Scientist: The target is an HTH-type transcriptional regulator from Methanotrichaceae: MVDASIQVATKLGYSDAAGALRGVLMLADQPRSMDYLVEQTGYSKSTVSTNMAHLERMGIVRRVRLPGDKRYYYSTIISIDEGTKVHNENFRQIMQIIAAGAAKAQEILEGGEEGDDARWLRSRLALVREECSKALTLADLLDRFTITELIDILKLEVEGRKKGGK

The starting minibinder is: SKPKKETVDFLRVFVKRLGLKPVSDKTLEDFTDAFVKEVFAGSPIKFVRKAKKIAKKNGIPNDDALFILIGLFLFQFS

In silico complex, binder last:
């Protein structure tokens, strides 16, 4: 599990340490302390702390407080449905940020300069916003289904195309 | 205008988050300097011309430069 999590994290652009930490938490049957994560991974406390903060910002890890314990404990999402929901929300946020930046640039260019460079920039900004709008529509649609439901819908669509395309 | 160091830090994170090829801090400074000089002087099209030259000099694809440009408008006017 931990080795596979490191390989996945590397493919997604996360550090090896982040992948190992999540892998340990995925195998855990309860929230685990920072010291447990240090012990299980062999990384320094500062490396564990830095990577746990990153995973928490991404919504992959949750910080929890156990009754009667002043220490923070950590858990991770384990289900494919929850994992894809987190990824979809991060994707939506990126598309919203890009669209907002493009909209601001268009606003500043409005009623302004003319010429080939201005026309090029206006055209490219409009295209970026259009593509972001499509991506945001897709993100909204994906939020309406579990992964299992989506698989079933797509399988039925694929089967319908085969029959119709005989 | 917002401080140059903070702008470069934002752009570095922005570029990484978009999955673009990393851009050196020096090159991000050049984009930022051009933006502050030309856009706040009321000449965003002079900035675009300078940005295209900076991108070409540093082997940055036009689409990547477009997103750096978008990041500058986003951060400086947020």
């Amino acid at each position: 599990m931990v080795d596979a999590s490191i390989q996945v994290a590397t493919k997604l652009g996360y550090s090896d340490a982040a992948g190992a930490l999540r892998g340990v938490l995925m195998l855990a049957d309860q929230p685990r302390s920072m010291d447990y994560l240090v012990e299980q991974t062999g990384y320094s406390k500062s490396t564990v702390s830095t990577n746990m903060a990153h995973l928490e910002r991404m919504g992959i890890v949750r910080r929890v407080r156990l009754p009667g314990d002043k220490r923070y404990y950590y858990s991770t999402i384990i289900s494919i449905d929850e994992g894809t929901k987190v990824h979809n929300e991060n994707f939506r946020q990126i598309m919203q940020i890009i669209a907002a930046g493009a909209a601001k640039a268009q606003e500043i260019l409005e009623g302004g300069e003319e010429g080939d460079d201005a026309r090029w920039l206006r055209s490219r900004l409009a295209l970026v916003r259009e593509e972001c709008s499509k991506a945001l529509t897709l993100a909204d649609l994906l939020d309406r289904f579990t992964i299992t439901e989506l698989i079933d819908i797509l399988k039925l669509e694929v089967e319908g195309r085969k029959k119709g395309g005989k | 205008s917002k401080p140059k160091k903070e702008t470069v830090d934002f752009l570095r994170v922005f570029v990484k988050r978009l999955g673009l090829k990393p851009v050196s801090d020096k090159t991000l400074e050049d984009f930022t300097d051009a933006f502050v000089k030309e856009v706040f002087a009321g000449s965003p099209i002079k900035f675009v011309r300078k940005a295209k030259k900076i991108a070409k000099k540093n082997g940055i694809p036009n689409d990547d430069a477009l997103f750096i440009l978008i990041g500058l408008f986003l951060f400086q006017f947020s």

Colleague: All structures and binding effects here are computed rather than measured, so they may be mistaken.

Scientist: The first candidate puts R17L and I45R into the binder. What do the original residues touch, and what happens?

Colleague: Arg17 rests against target Ile94, while Ile45 touches target Ala118 and Glu113, making a backbone hydrogen bond to the latter. Computed binding goes down sharply, and no reliable bound arrangement emerges. Arginine may fit poorly in isoleucine's place, but either substitution could be responsible.

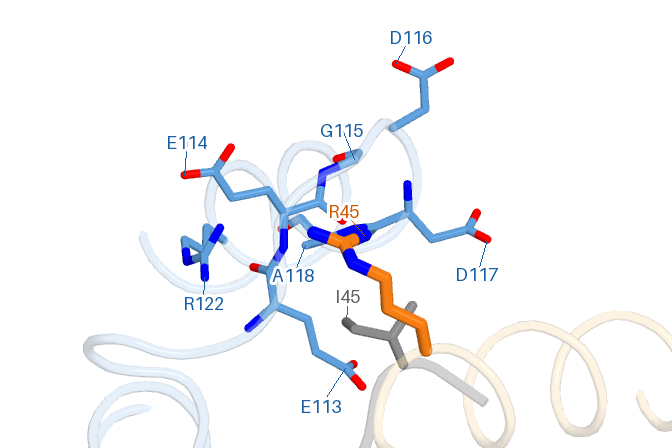
I45R overlaid on the starting pose near target Glu113 and Ala118, with the old side chain gray, the new one orange and target residues blue. In every panel, a dashed line is a polar contact in that particular model; the discussion ignores those that don't recur across predictions.

Scientist: What about L69S with F77L?

Colleague: In binder helix 4, Leu69 meets target Leu121, and Phe77 meets target Lys104 and Ile108. The pair is predicted to impair binding. The binder's placement becomes uncertain, perhaps because both substitutions remove nonpolar surface.

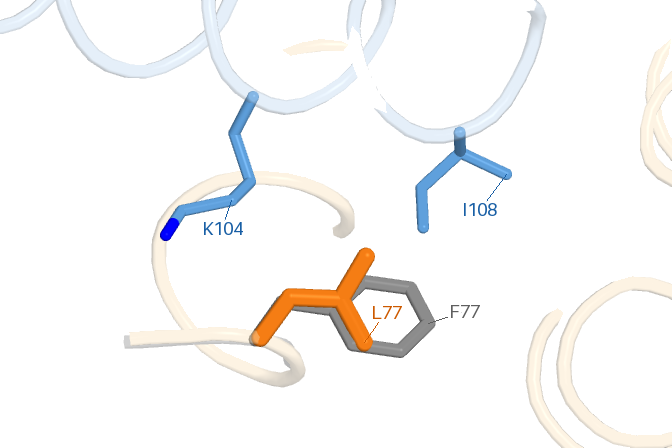
F77L beside target Lys104 and Ile108.

Scientist: And V13E, in helix 1?

Colleague: Binder Val13 has no consistent target contact. The substitution is predicted to improve binding, making this the current lead. Glutamate has no consistent partner either, so contacts don't explain the gain.

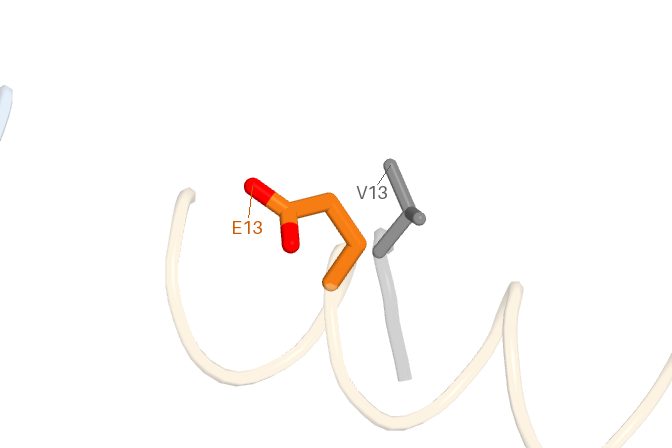
V13E, with no target residue close enough to draw.

Scientist: Keeping that, what does F67Y do?

Colleague: Phe67, in helix 4, lies against target Ile98. Computed binding goes down. Tyrosine keeps the contact, so its added hydroxyl may be unwelcome in these nonpolar surroundings.

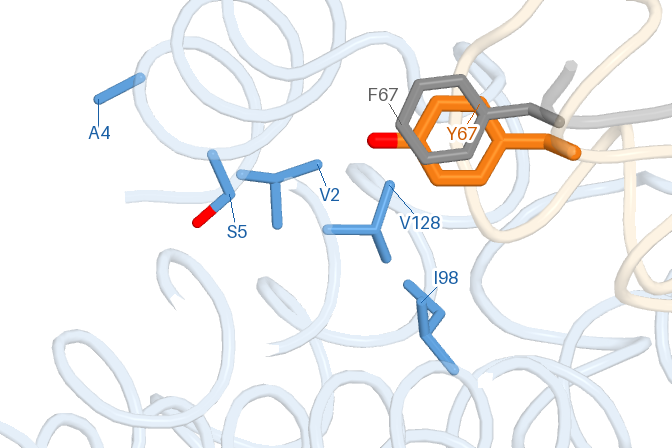
F67Y near target Ile98 and Val128.

Scientist: How does V48L with D63R fare?

Colleague: Val48, in helix 3, touches target Trp120, and Asp63, in helix 4, forms a salt bridge with target Arg124. This candidate is predicted to destabilize the complex. Leucine additionally reaches target Asp117 and Leu121, but the bridge disappears. Losing that charge pairing may outweigh the extra packing.

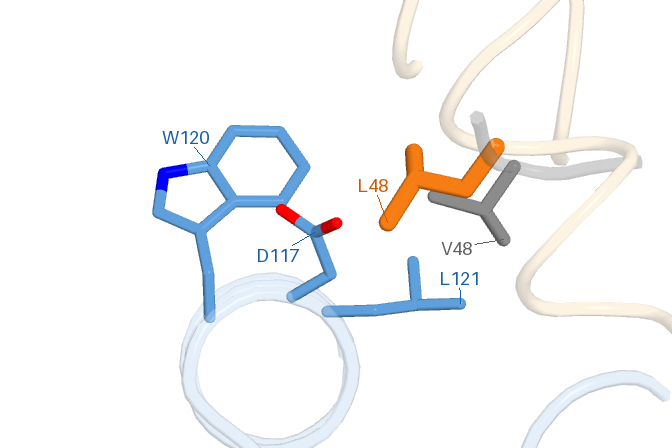
V48L with target Asp117, Trp120 and Leu121.

Scientist: Suppose helix 4 takes I70Y and F73W.

Colleague: Ile70 sits against target Gly101, Leu125 and Val128, and Phe73 against target Ala105 and Ile108. By the model, this candidate is far less likely to bind. It has no dependable pose, possibly because the larger rings crowd closely packed helices.

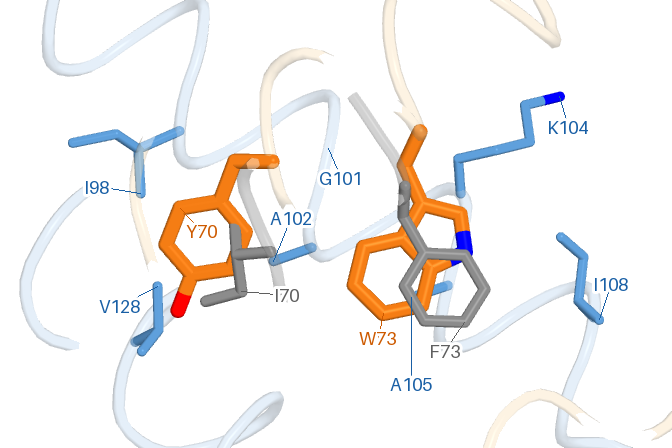
I70Y and F73W among target Gly101, Ala105, Ile108 and Val128.

Scientist: What about P44D alone?

Colleague: Pro44, in helix 3, nestles against target Ile108 and Leu109. Aspartate is predicted to impair binding severely, leaving no trustworthy placement. Burying a charge against those hydrophobic residues is probably costly.

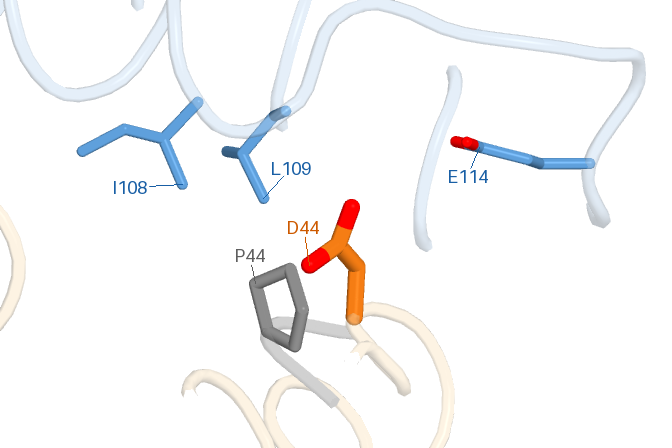
P44D near target Ile108 and Leu109.

Scientist: And D63E together with I70T?

Colleague: Asp63 pairs with target Arg124, and Ile70 contacts target Gly101, Leu125 and Val128. Computed binding drops steeply, with no clear pose to inspect. Glutamate preserves the charge, so I suspect polar threonine in a nonpolar site, though the longer acid could also matter.

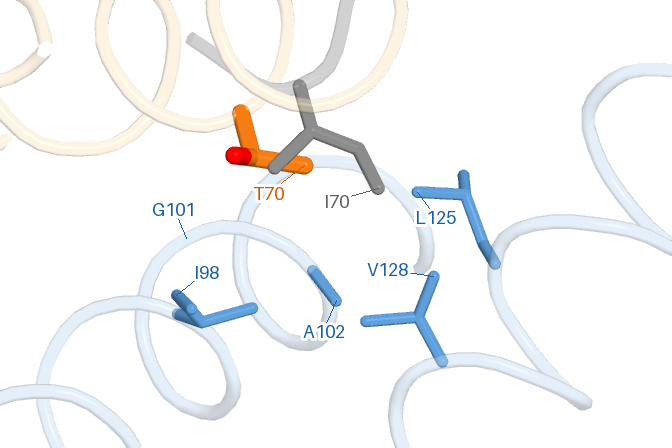
I70T facing target Gly101, Leu125 and Val128.

Scientist: What comes of R17A with V48M?

Colleague: In the current lead, Arg17 only grazes target Ile94, and Val48 touches target Trp120. The pair is predicted to destabilize the complex. Alanine still grazes, while methionine also reaches target Asp117 and Leu121. Binder Ser43 gains a hydrogen bond to target Glu113, but binder Lys52 loses its salt bridge to target Asp117. Extra bulk at position 48 may disturb its neighbours, although neither larger residue appears alone.

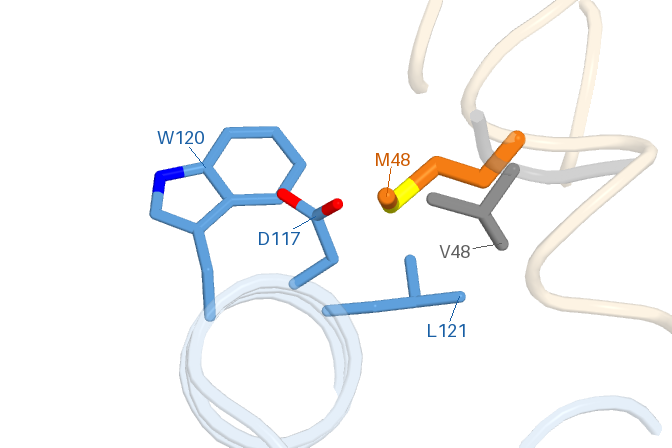
V48M beside target Asp117, Trp120 and Leu121.

Scientist: How about L18A and L74M?

Colleague: Leu18, in helix 1, contacts target Ile98, while Leu74, in helix 4, covers target Ile97, Ala100 and Gly101. The model makes this candidate less likely to bind. Methionine keeps the same partners, but alanine falls out of contact. That loss is the likelier cause, even though binder Phe14 now leans on target Ile98.

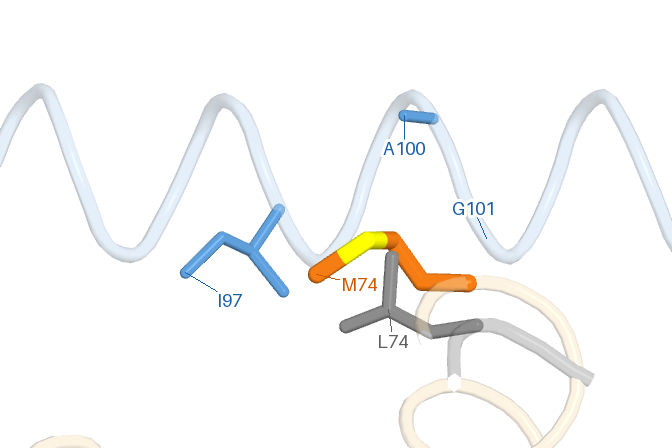
L74M with target Ile97, Ala100 and Gly101.

Scientist: What happens with F14L and L69I?

Colleague: Phe14, in helix 1, brushes target Ile97 and Ile98, and Leu69 only skims target Leu121. Together the substitutions are predicted to stabilize the complex, and both join the current lead. The new side chains still touch lightly, but binder Leu18 gains target Ile94, and binder Ile70 gains target Ile98. The altered shapes may let those neighbours settle closer.

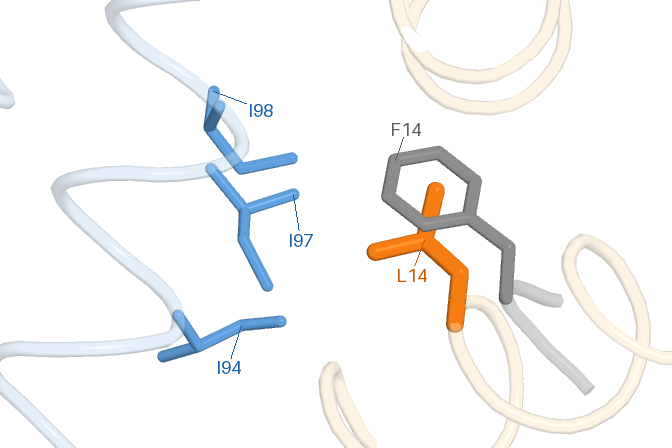
F14L near target Ile94, Ile97 and Ile98.

Scientist: From there, what about F10I with F73V?

Colleague: Phe10, in helix 1, just reaches target Ile97, and Phe73 lies on target Ala105 and Ile108. Computed binding goes down. Isoleucine makes no lasting contact, and valine meets target Lys104, Ala105 and Leu109. Binder Leu18 and Ile70 both lose target Ile98, and Leu18 also loses target Ile94, suggesting that removing the rings shifts the binder.

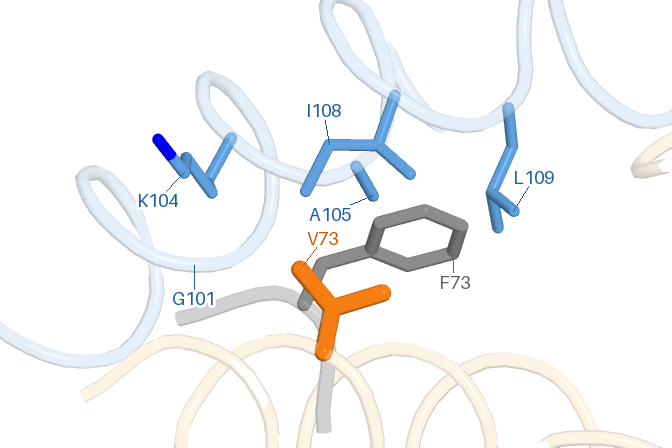
F73V among target Lys104, Ala105, Ile108 and Leu109.

Scientist: And K52M plus F77Y?

Colleague: Lys52, in helix 3, bridges to target Asp117 and rests on target Trp120, while Phe77 contacts target Lys104 and Ile108. This pair is predicted to destabilize the complex greatly. Both replacements retain their packing, but the salt bridge goes, and binder Val48 loses target Trp120. The missing charge is a plausible cause, though tyrosine's hydroxyl may contribute.

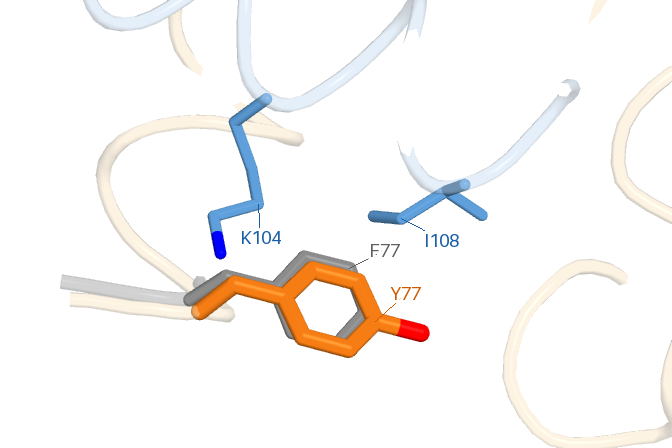
F77Y beside target Lys104 and Ile108.

Scientist: What do L66Q and F73D do?

Colleague: Along helix 4, Leu66 touches target Trp120 and Arg124, and Phe73 touches target Ala105 and Ile108. Binding becomes much less likely, by the model, and no convincing pose remains. Polar side chains probably suit this hydrophobic face poorly.

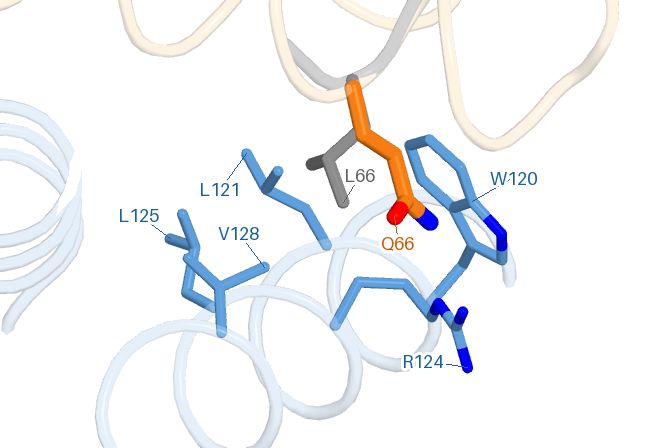
L66Q overlaid on the current lead's pose, near target Trp120 and Arg124.

Scientist: How does K16R with L74A fare?

Colleague: Lys16, in helix 1, touches target Gly13, and Leu74 covers target Ile97, Ala100 and Gly101. Computed binding goes up, so the current lead takes both. Arginine has no regular partner and alanine makes only glancing contact, yet binder Phe73 now also reaches target Gly101 and Lys104. A smaller residue at 74 may let the helices approach, though its effect isn't isolated.

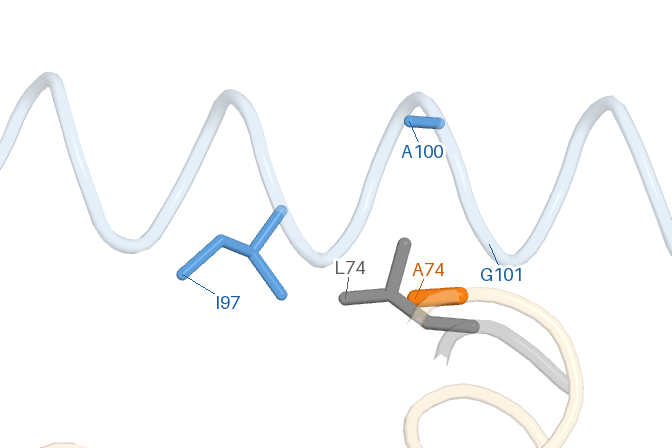
L74A facing target Ile97, Ala100 and Gly101.

Scientist: And S43R?

Colleague: Ser43 sits in a binder loop without a consistent target contact. Computed binding is essentially unchanged, and the current lead keeps serine. Arginine finds no lasting partner either, which probably explains the indifference.

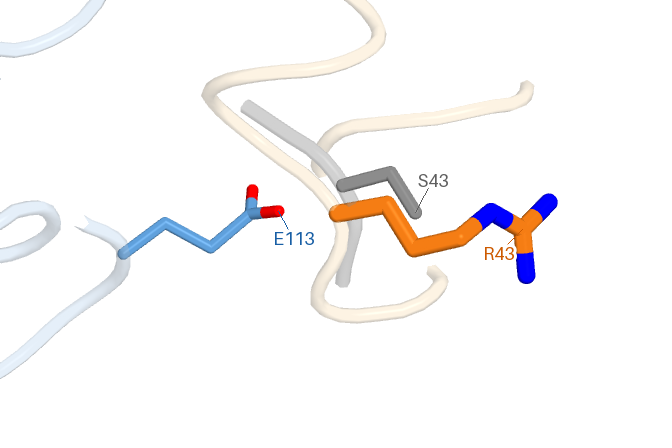
S43R near target Glu113.

Scientist: Which design ranks highest overall?

Colleague: The one carrying V13E, F14L, K16R, L69I and L74A, which is predicted to bind far better than the start: SKPKKETVDFLRELVRRLGLKPVSDKTLEDFTDAFVKEVFAGSPIKFVRKAKKIAKKNGIPNDDALFIIIGLFAFQFS

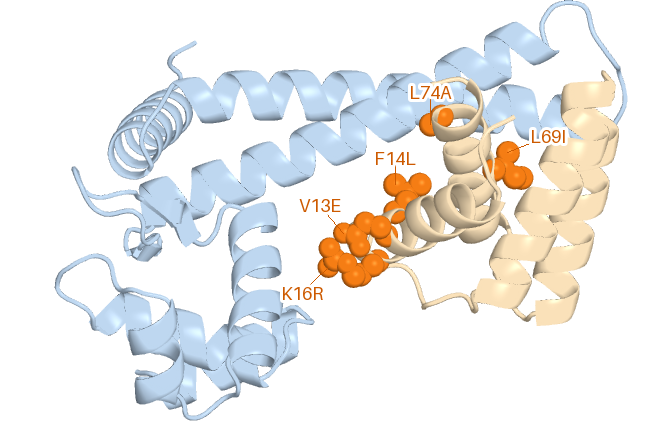
The whole final complex, with the target pale blue, the binder pale orange and side chains that differ from the start as orange spheres.

Scientist: So what does this target want from a binder?

Colleague: The predictions favor a closely fitted hydrophobic face. At its centre, binder Ile70 meets the target around Gly101, Leu125 and Val128, while binder Phe73 and Phe77 cover target Lys104 and Ile108. Binder Leu14, Leu18 and Phe67 gather on target Ile98, binder Pro44 and Ile45 on target Leu109, and binder Val48 and Leu66 on target Trp120. Complementary charges flank this face, with binder Arg49 and Lys52 pairing with target Asp117, and binder Asp63 with target Arg124.

The predictions disfavor polar groups on the nonpolar face, broken salt bridges and extra bulk at binder positions 48, 70 and 73. Smaller side chains appear welcome at 14 and 74, but not at 18 or 73. Most substitutions come in pairs, so these preferences for individual positions remain inferences.